# A nanobody interface on an LprI family lysozyme inhibitor

The binder, a nanobody, covers a largely helical surface of an LprI family lysozyme inhibitor from Enterobacterales, where charged and polar side chains lie alongside a few hydrophobic ones. All structures and binding outcomes described here are computed, not measured.

Target sequence: MSVKHRGKSMLFLVLFSALWLQQGRAASFDCAQAHTEDEVAVCHTPALNDLDVQMATEYRLLRGLVAMGQAGNMVDDQRQWLVARRRCGNQEACLLTRYRERLHQLNDVYQGLDRPR

Starting binder: QVQLQESGGGLVQPGGSLRLSCTASESLSSLFLVGWYRQISGKERELVARILIKYGLTDYSDSVKGRFTITRDNTKNTVYLQMNSLKRGDTAVYYCNAKPVDGPSSDSIWGQGTQVTVSS

The two are predicted to dock like this:
Amino acid sequence: MSVKHRGKSMLFLVLFSALWLQQGRAASFDCAQAHTEDEVAVCHTPALNDLDVQMATEYRLLRGLVAMGQAGNMVDDQRQWLVARRRCGNQEACLLTRYRERLHQLNDVYQGLDRPR
Amino acid sequence: QVQLQESGGGLVQPGGSLRLSCTASESLSSLFLVGWYRQISGKERELVARILIKYGLTDYSDSVKGRFTITRDNTKNTVYLQMNSLKRGDTAVYYCNAKPVDGPSSDSIWGQGTQVTVSS
Repeated sequence: MSVKHRGKSMLFLVLFSALWLQQGRAASFDCAQAHTEDEVAVCHTPALNDLDVQMATEYRLLRGLVAMGQAGNMVDDQRQWLVARRRCGNQEACLLTRYRERLHQLNDVYQGLDRPR
Repeated sequence: QVQLQESGGGLVQPGGSLRLSCTASESLSSLFLVGWYRQISGKERELVARILIKYGLTDYSDSVKGRFTITRDNTKNTVYLQMNSLKRGDTAVYYCNAKPVDGPSSDSIWGQGTQVTVSS
């Protein structure tokens, strides 16, 4: 039985490979397909990535909570907002402002939903 | 720059009705949210009713639910507040507020206000 078995080297390679899990993954788009300045900035800036995950999650949930006709309005608003985000380029302050504004808008939609008394 | 003009305030007896109007200087489609606020003398300004322009979704304070109705007319660039069953406690200056679709929430727009007085 060889003590020089490859298990030790394979263990180190597996550990390094597992540690290279994708970082800066956005929830609203695939970072492997990011090619505009705003998308690249979102993927590489932890604060922006966190806001994108929050925004995408709230958007997705609200689309399921609103009436069928309102879901179309939410899709249209999301598309318009993505155009506004793209216009920020890679400017972090601009991008942060856009995400915070969108989160406020999503909250306004939620507050407009008919809630039990 | 969008401007808001309120109208329709006045003196009315308890149990009466008034309709307030808030006319925007541009298309309502540039606005995300329009709301009516009121300031009762000696108190802070409070939300009365609001409408998400594109969605048509509305929200009301508890004190006006069932008595007040907010609506919009996109062809007239106007948001209305129908106020029914008015009470003396509804006496206030009523302000229209709008948040643009594009821009920070801190850049919301206020009208100059219209007085509503409920008195016998």

Numbering is sequential along each chain and follows no antibody scheme. Initially, the binder's CDR2 contacts target Q70, N73, M74, D77, D108, V109 and G112. CDR1 rests against target Q105 and D108, and CDR3 reaches target R98 and Q105. Each candidate is made from the template, the best design so far, and all substitutions are in the binder.

## CDR2 and its neighbouring contacts

Candidate 1 changes R to E at position 50, L to F at position 52 and S to T at position 105. In this binder, the set sharply reduces predicted binding. In the template, R50 forms a salt bridge with target D108, L52 lies against target D108 and V109, and S105 is peripheral. The candidate cannot be placed reliably, but a glutamate facing D108 would plausibly be repelled.

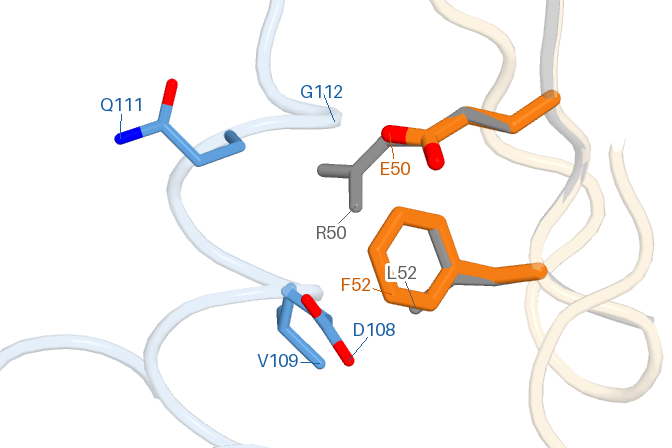
R to E at position 50 and L to F at position 52 are overlaid on the template pose near target D108 and V109, with old side chains gray, new ones orange and target residues blue. Throughout, dashed lines are the polar contacts of just the one model drawn; the text goes by what most predictions agree on, which may be fewer bonds.

Candidate 2, with Y to K at position 55 and P to R at position 104, is predicted to hold the target far more loosely than the template. Binder Y55 nestles among target Q70, N73, M74, D77 and V109, hydrogen bonding to D77 and, through its backbone, to Q70. Binder P104 only grazes target E101. No dependable pose emerges, perhaps because lysine cannot replace the broad ring.

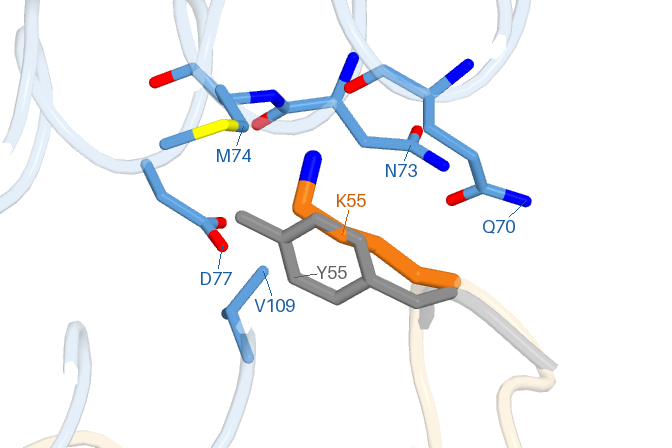
Y to K at position 55 is overlaid near target Q70, M74 and D77.

Candidate 3 introduces F to I at position 32, Y to F at position 55 and D to Q at position 59, and its modelled affinity is severely compromised. The substitutions remove the binder's F32 ring from target Q105 and D108, delete the Y55 hydroxyl and alter a marginal contact with target Q111 and R115. The new arrangement is uncertain.

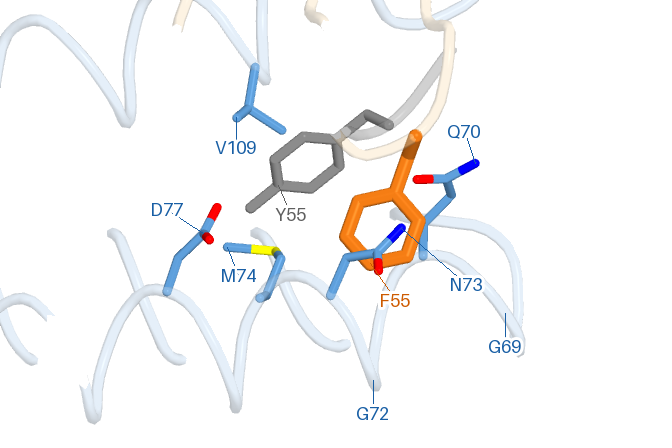
Y to F at position 55 is overlaid near target N73, M74 and D77.

In candidate 4, the predicted affinity conferred by L to Y at position 33, Y to S at position 55 and V to N at position 101 falls far below the template's. Binder L33 only brushes target D108, and V101 bonds to target Q105 through its backbone. Losing the large ring at 55 is therefore a plausible cause, though no reliable pose confirms it.

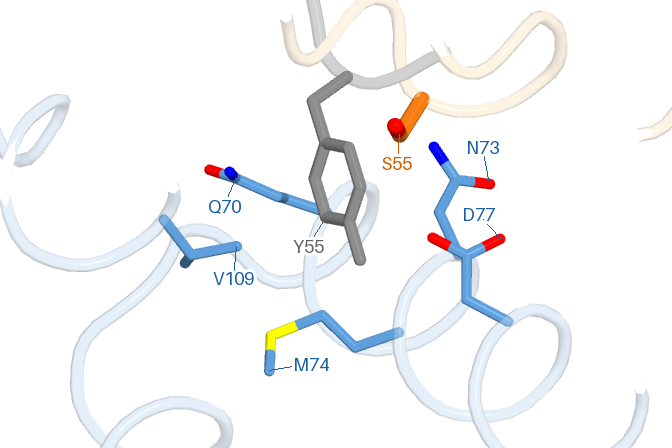
Y to S at position 55 appears with target Q70, M74 and D77.

For candidate 5, the model estimates that F to Y at position 32 and Y to F at position 55 greatly diminish binding. One hydroxyl is added near target Q105 and D108, and the one that bonds to target D77 is removed. Either change could explain why this conservative pair leaves no settled pose.

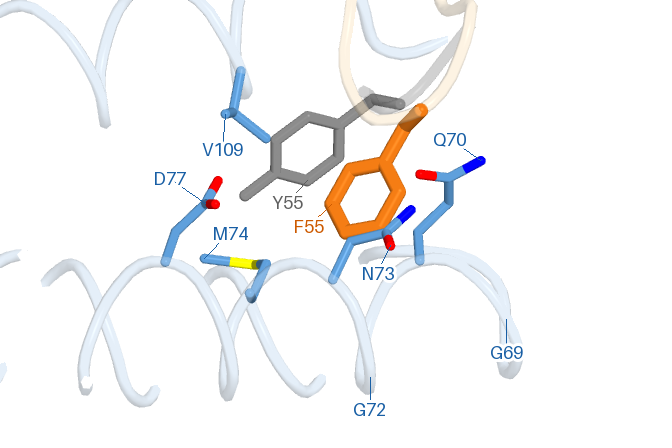
Y to F at position 55 is overlaid near target Q70, D77 and V109.

In candidate 6, Y to L at position 55, D to N at position 102 and S to G at position 108 strongly reduce computed binding. Leucine cannot supply tyrosine's hydrogen bond to target D77, and asparagine cannot keep the salt bridge to target R98. Binder S108 has no steady contact to lose. The new contacts are unresolved.

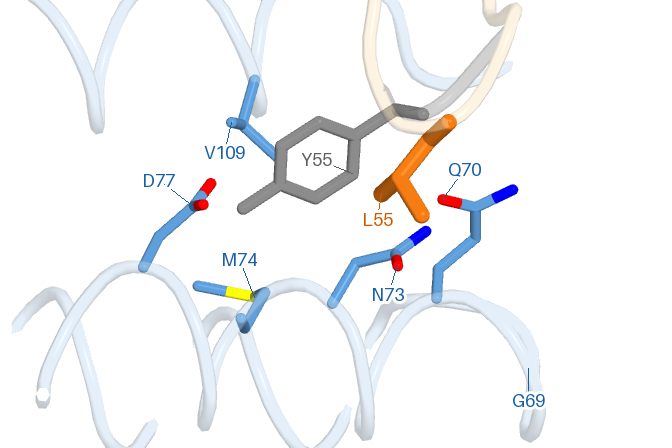
Y to L at position 55 is overlaid near target M74, D77 and V109.

Candidate 7 combines Y to F at position 55, L to S at position 57 and V to L at position 101, leaving the predicted hold much looser. Besides losing the hydroxyl, it shortens the side chain that covers target G112 and alters the residue whose backbone bonds to target Q105. With no trustworthy pose, these effects remain entangled.

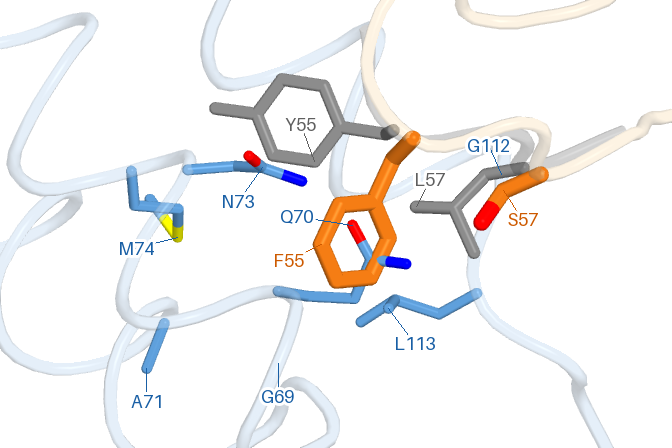
Y to F at position 55 and L to S at position 57 are overlaid near target M74, G112 and L113.

## CDR1 beside target Q105 and D108

Candidate 8 carries F to S at position 32, L to K at position 33 and Y to L at position 55, and its expected affinity is badly compromised. Two rings that lie against the target disappear together. Lysine might pair with target D108, but the binder has no clear placement to support this.

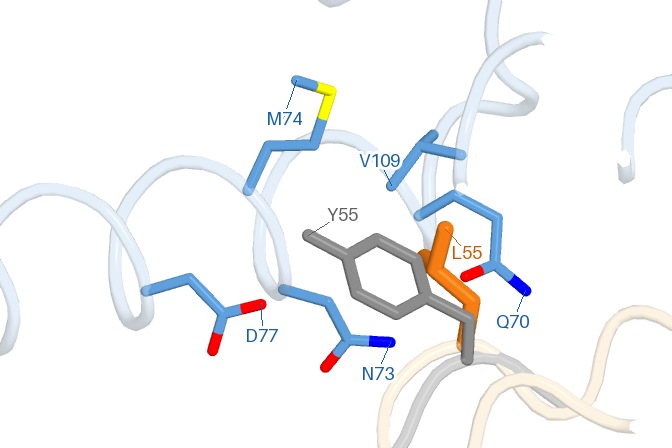
Y to L at position 55 is overlaid near target Q70, N73 and D77.

The computed affinity of candidate 9, with F to S at position 32 and D to G at position 59, trails the template's widely. The pose becomes uncertain even with binder Y55 intact. Because D59 hardly reaches the target, lost packing against target Q105 and D108 is a likely cause, although glycine could also loosen CDR2.

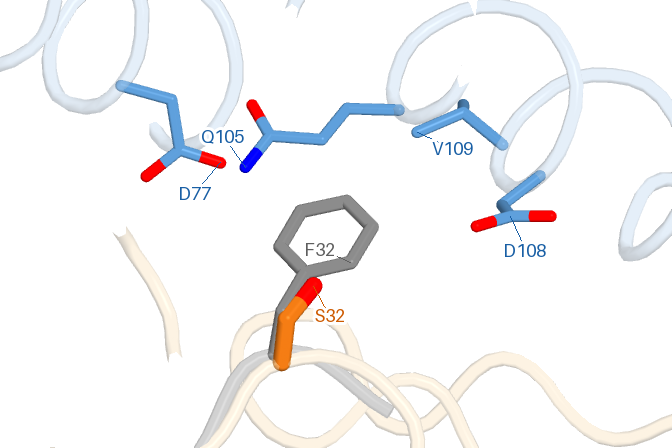
F to S at position 32 is overlaid near target Q105 and D108.

In candidate 10, F to Q at position 32, L to H at position 33, D to Y at position 59 and D to S at position 102 are estimated to diminish binding greatly. The binder gives up the F32 ring and the charge that pairs with target R98, while two light contacts also change. No convincing pose distinguishes their contributions, and the starting design remains the template.

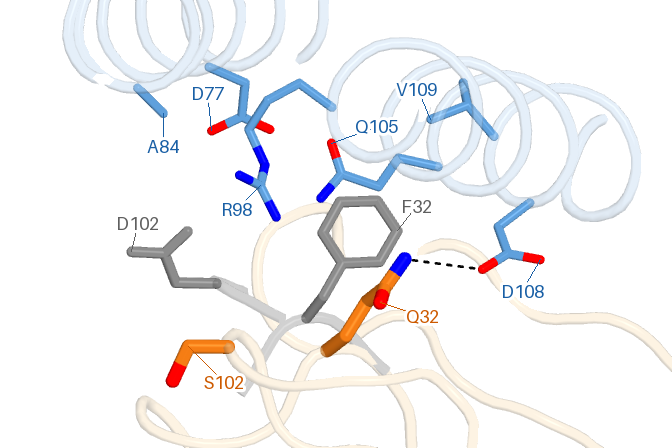
F to Q at position 32 and D to S at position 102 appear with target R98, Q105 and D108.

## CDR3 and the contacts around target D77 and D108

In candidate 11, D to T at position 59, G to S at position 103 and S to G at position 105 boost predicted binding. All three positions touch the target only lightly before and after. Elsewhere, binder P104 settles against target R98, while R50 loses its hydrogen bond to the target D108 backbone. These contacts do not clearly explain the gain. This candidate becomes the template.

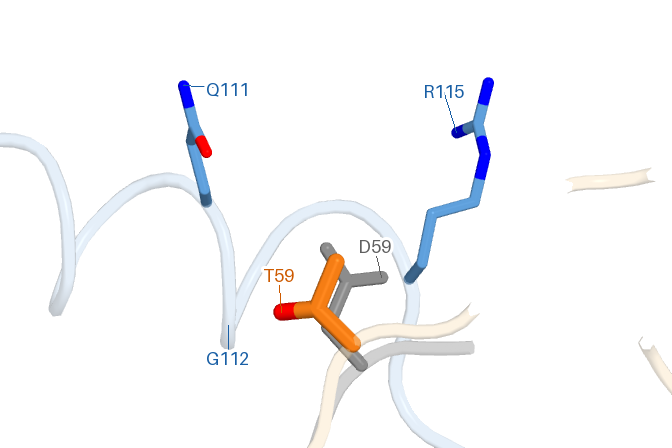
D to T at position 59 appears with target Q111, G112 and R115.

Candidate 12 changes L to R at position 33, K to H at position 54, T to D at position 59 and S to Y at position 106, leaving the modelled hold tighter. Binder R33 replaces leucine's packing against target D108 with a salt bridge. H54 trades lysine's salt bridge to target D77 for a hydrogen bond and packing, and its backbone bonds to target N73. Y106 lies against target R100 and H104, where serine has no steady contact. The restored D59 stays peripheral, and Y55 loses its packing against target D77. Charge pairing and added aromatic surface may both help, and all four substitutions are carried forward.

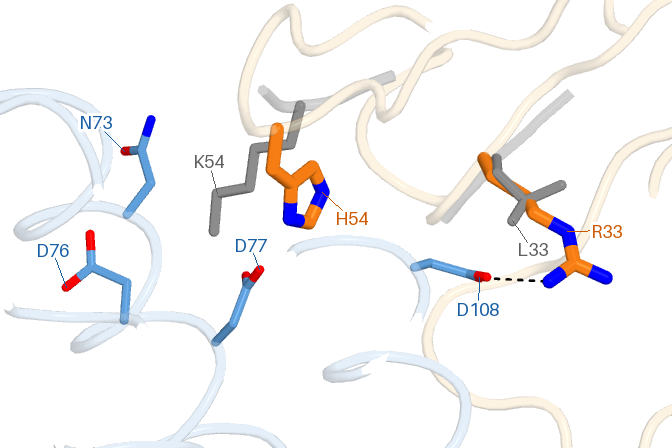
K to H at position 54 and L to R at position 33 appear with target N73, D77 and D108.

Introduced together in candidate 13, F to E at position 32 and R to F at position 33 severely compromise predicted affinity. They remove the ring against target Q105 and the salt bridge to target D108. The pose is undetermined, but adding an acid near D108 while removing a positive partner is probably unfavorable.

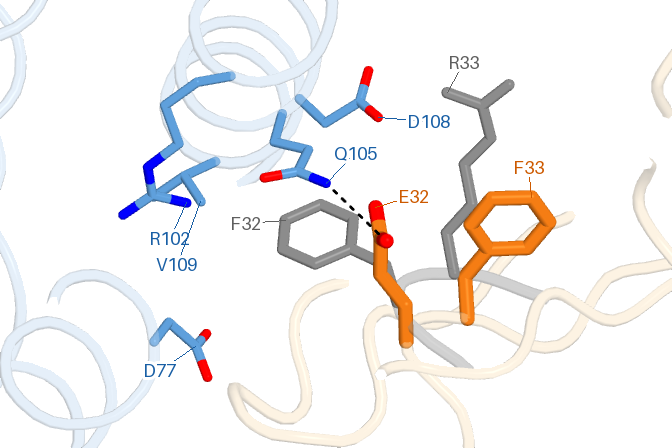
F to E at position 32 and R to F at position 33 appear with target Q105 and D108.

The expected affinity of candidate 14, with Y to W at position 55, T to Q at position 58 and S to K at position 103, lags far behind the template's. Binder W55 keeps the hydrogen bond to target D77 and reaches target V66, but loses the backbone bond to Q70. Backbone bonds from binder positions 54, 101 and 103 to target N73, Q105 and E101, respectively, also vanish, although V101 gains contact with target Q80. Position 58 still only grazes target G112. The bulkier residues may displace the loops, and keeping the D77 bond appears insufficient.

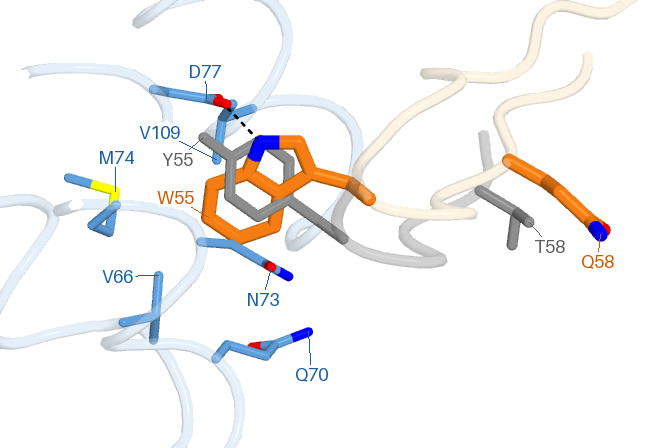
Y to W at position 55 and T to Q at position 58 appear with target V66, Q70 and D77.

For candidate 15, the model estimates that R to S at position 50, Y to A at position 55, P to T at position 104 and G to S at position 105 sharply diminish binding. Small residues replace the arginine engaging target D108 and the tyrosine against target M74 and V109, and the proline on target R98 is lost. These losses plausibly explain why no firm pose is found.

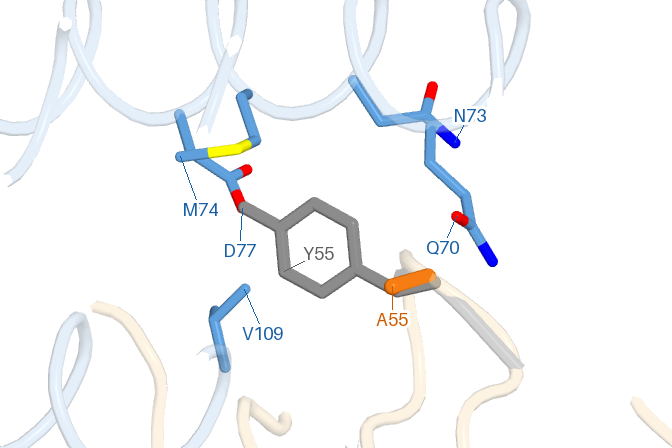
Y to A at position 55 is overlaid near target M74, D77 and V109.

In candidate 16, D to Q at position 102 and D to S at position 107 boost computed binding. Binder D102 forms salt bridges with target R87 and R98, whereas Q102 only skims target Q80, A84 and R87. Position 107 has no steady contact in either form. Binder R50 also loses its salt bridge to target D108, and P104 its packing against target R98. In exchange, the G105 backbone bonds to target E101, and Y106 gains packing against target E101 and Q105. Removing two acids may let CDR3 settle closer to the acidic E101. Both substitutions are kept.

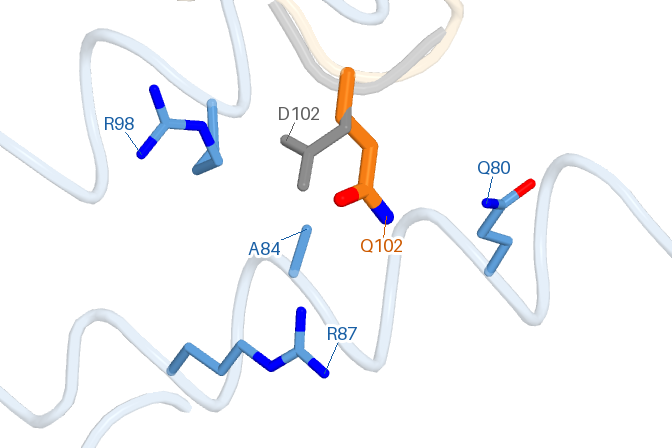
D to Q at position 102 appears with target Q80, A84, R87 and R98.

## The whole interface

Candidate 16 is the best design overall, with a confidently modelled interface and predicted binding far better than that of the starting design.

Final binder: QVQLQESGGGLVQPGGSLRLSCTASESLSSLFRVGWYRQISGKERELVARILIHYGLTDYSDSVKGRFTITRDNTKNTVYLQMNSLKRGDTAVYYCNAKPVQSPGYSSIWGQGTQVTVSS

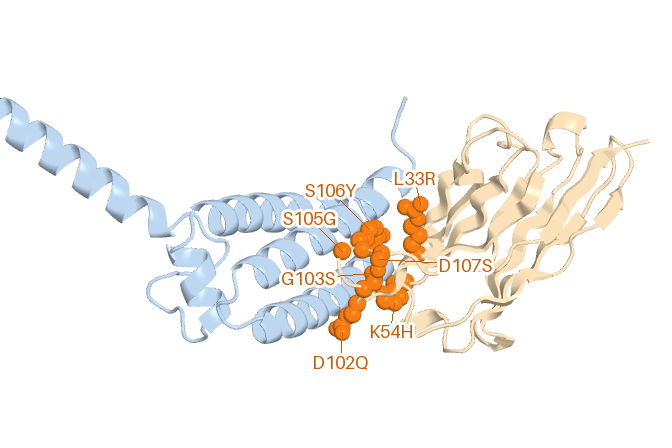
The final complex shows the target in pale blue and the binder in pale orange, with side chains that differ from the start as orange spheres.

The predictions favor a binder with tyrosine at position 55, its ring against target M74 and V109 and its hydroxyl bonded to D77, and phenylalanine at position 32 against target Q105. Leucines at 52 and 57 cover target V109 and its surroundings. The target's acids are met by hydrogen bond donors or positive charge: binder H54 at D77, and R33 and R50 at D108. In CDR3, the favored combination has neutral residues at 102 and 107, backbone bonds from V101 and G105, and an aromatic Y106 along the target helix from E101 to D108.

The predictions argue against replacing binder F32 or Y55, even with other aromatics, and against placing acids near target D108. Because every candidate carries several substitutions, these preferences are inferred from combinations.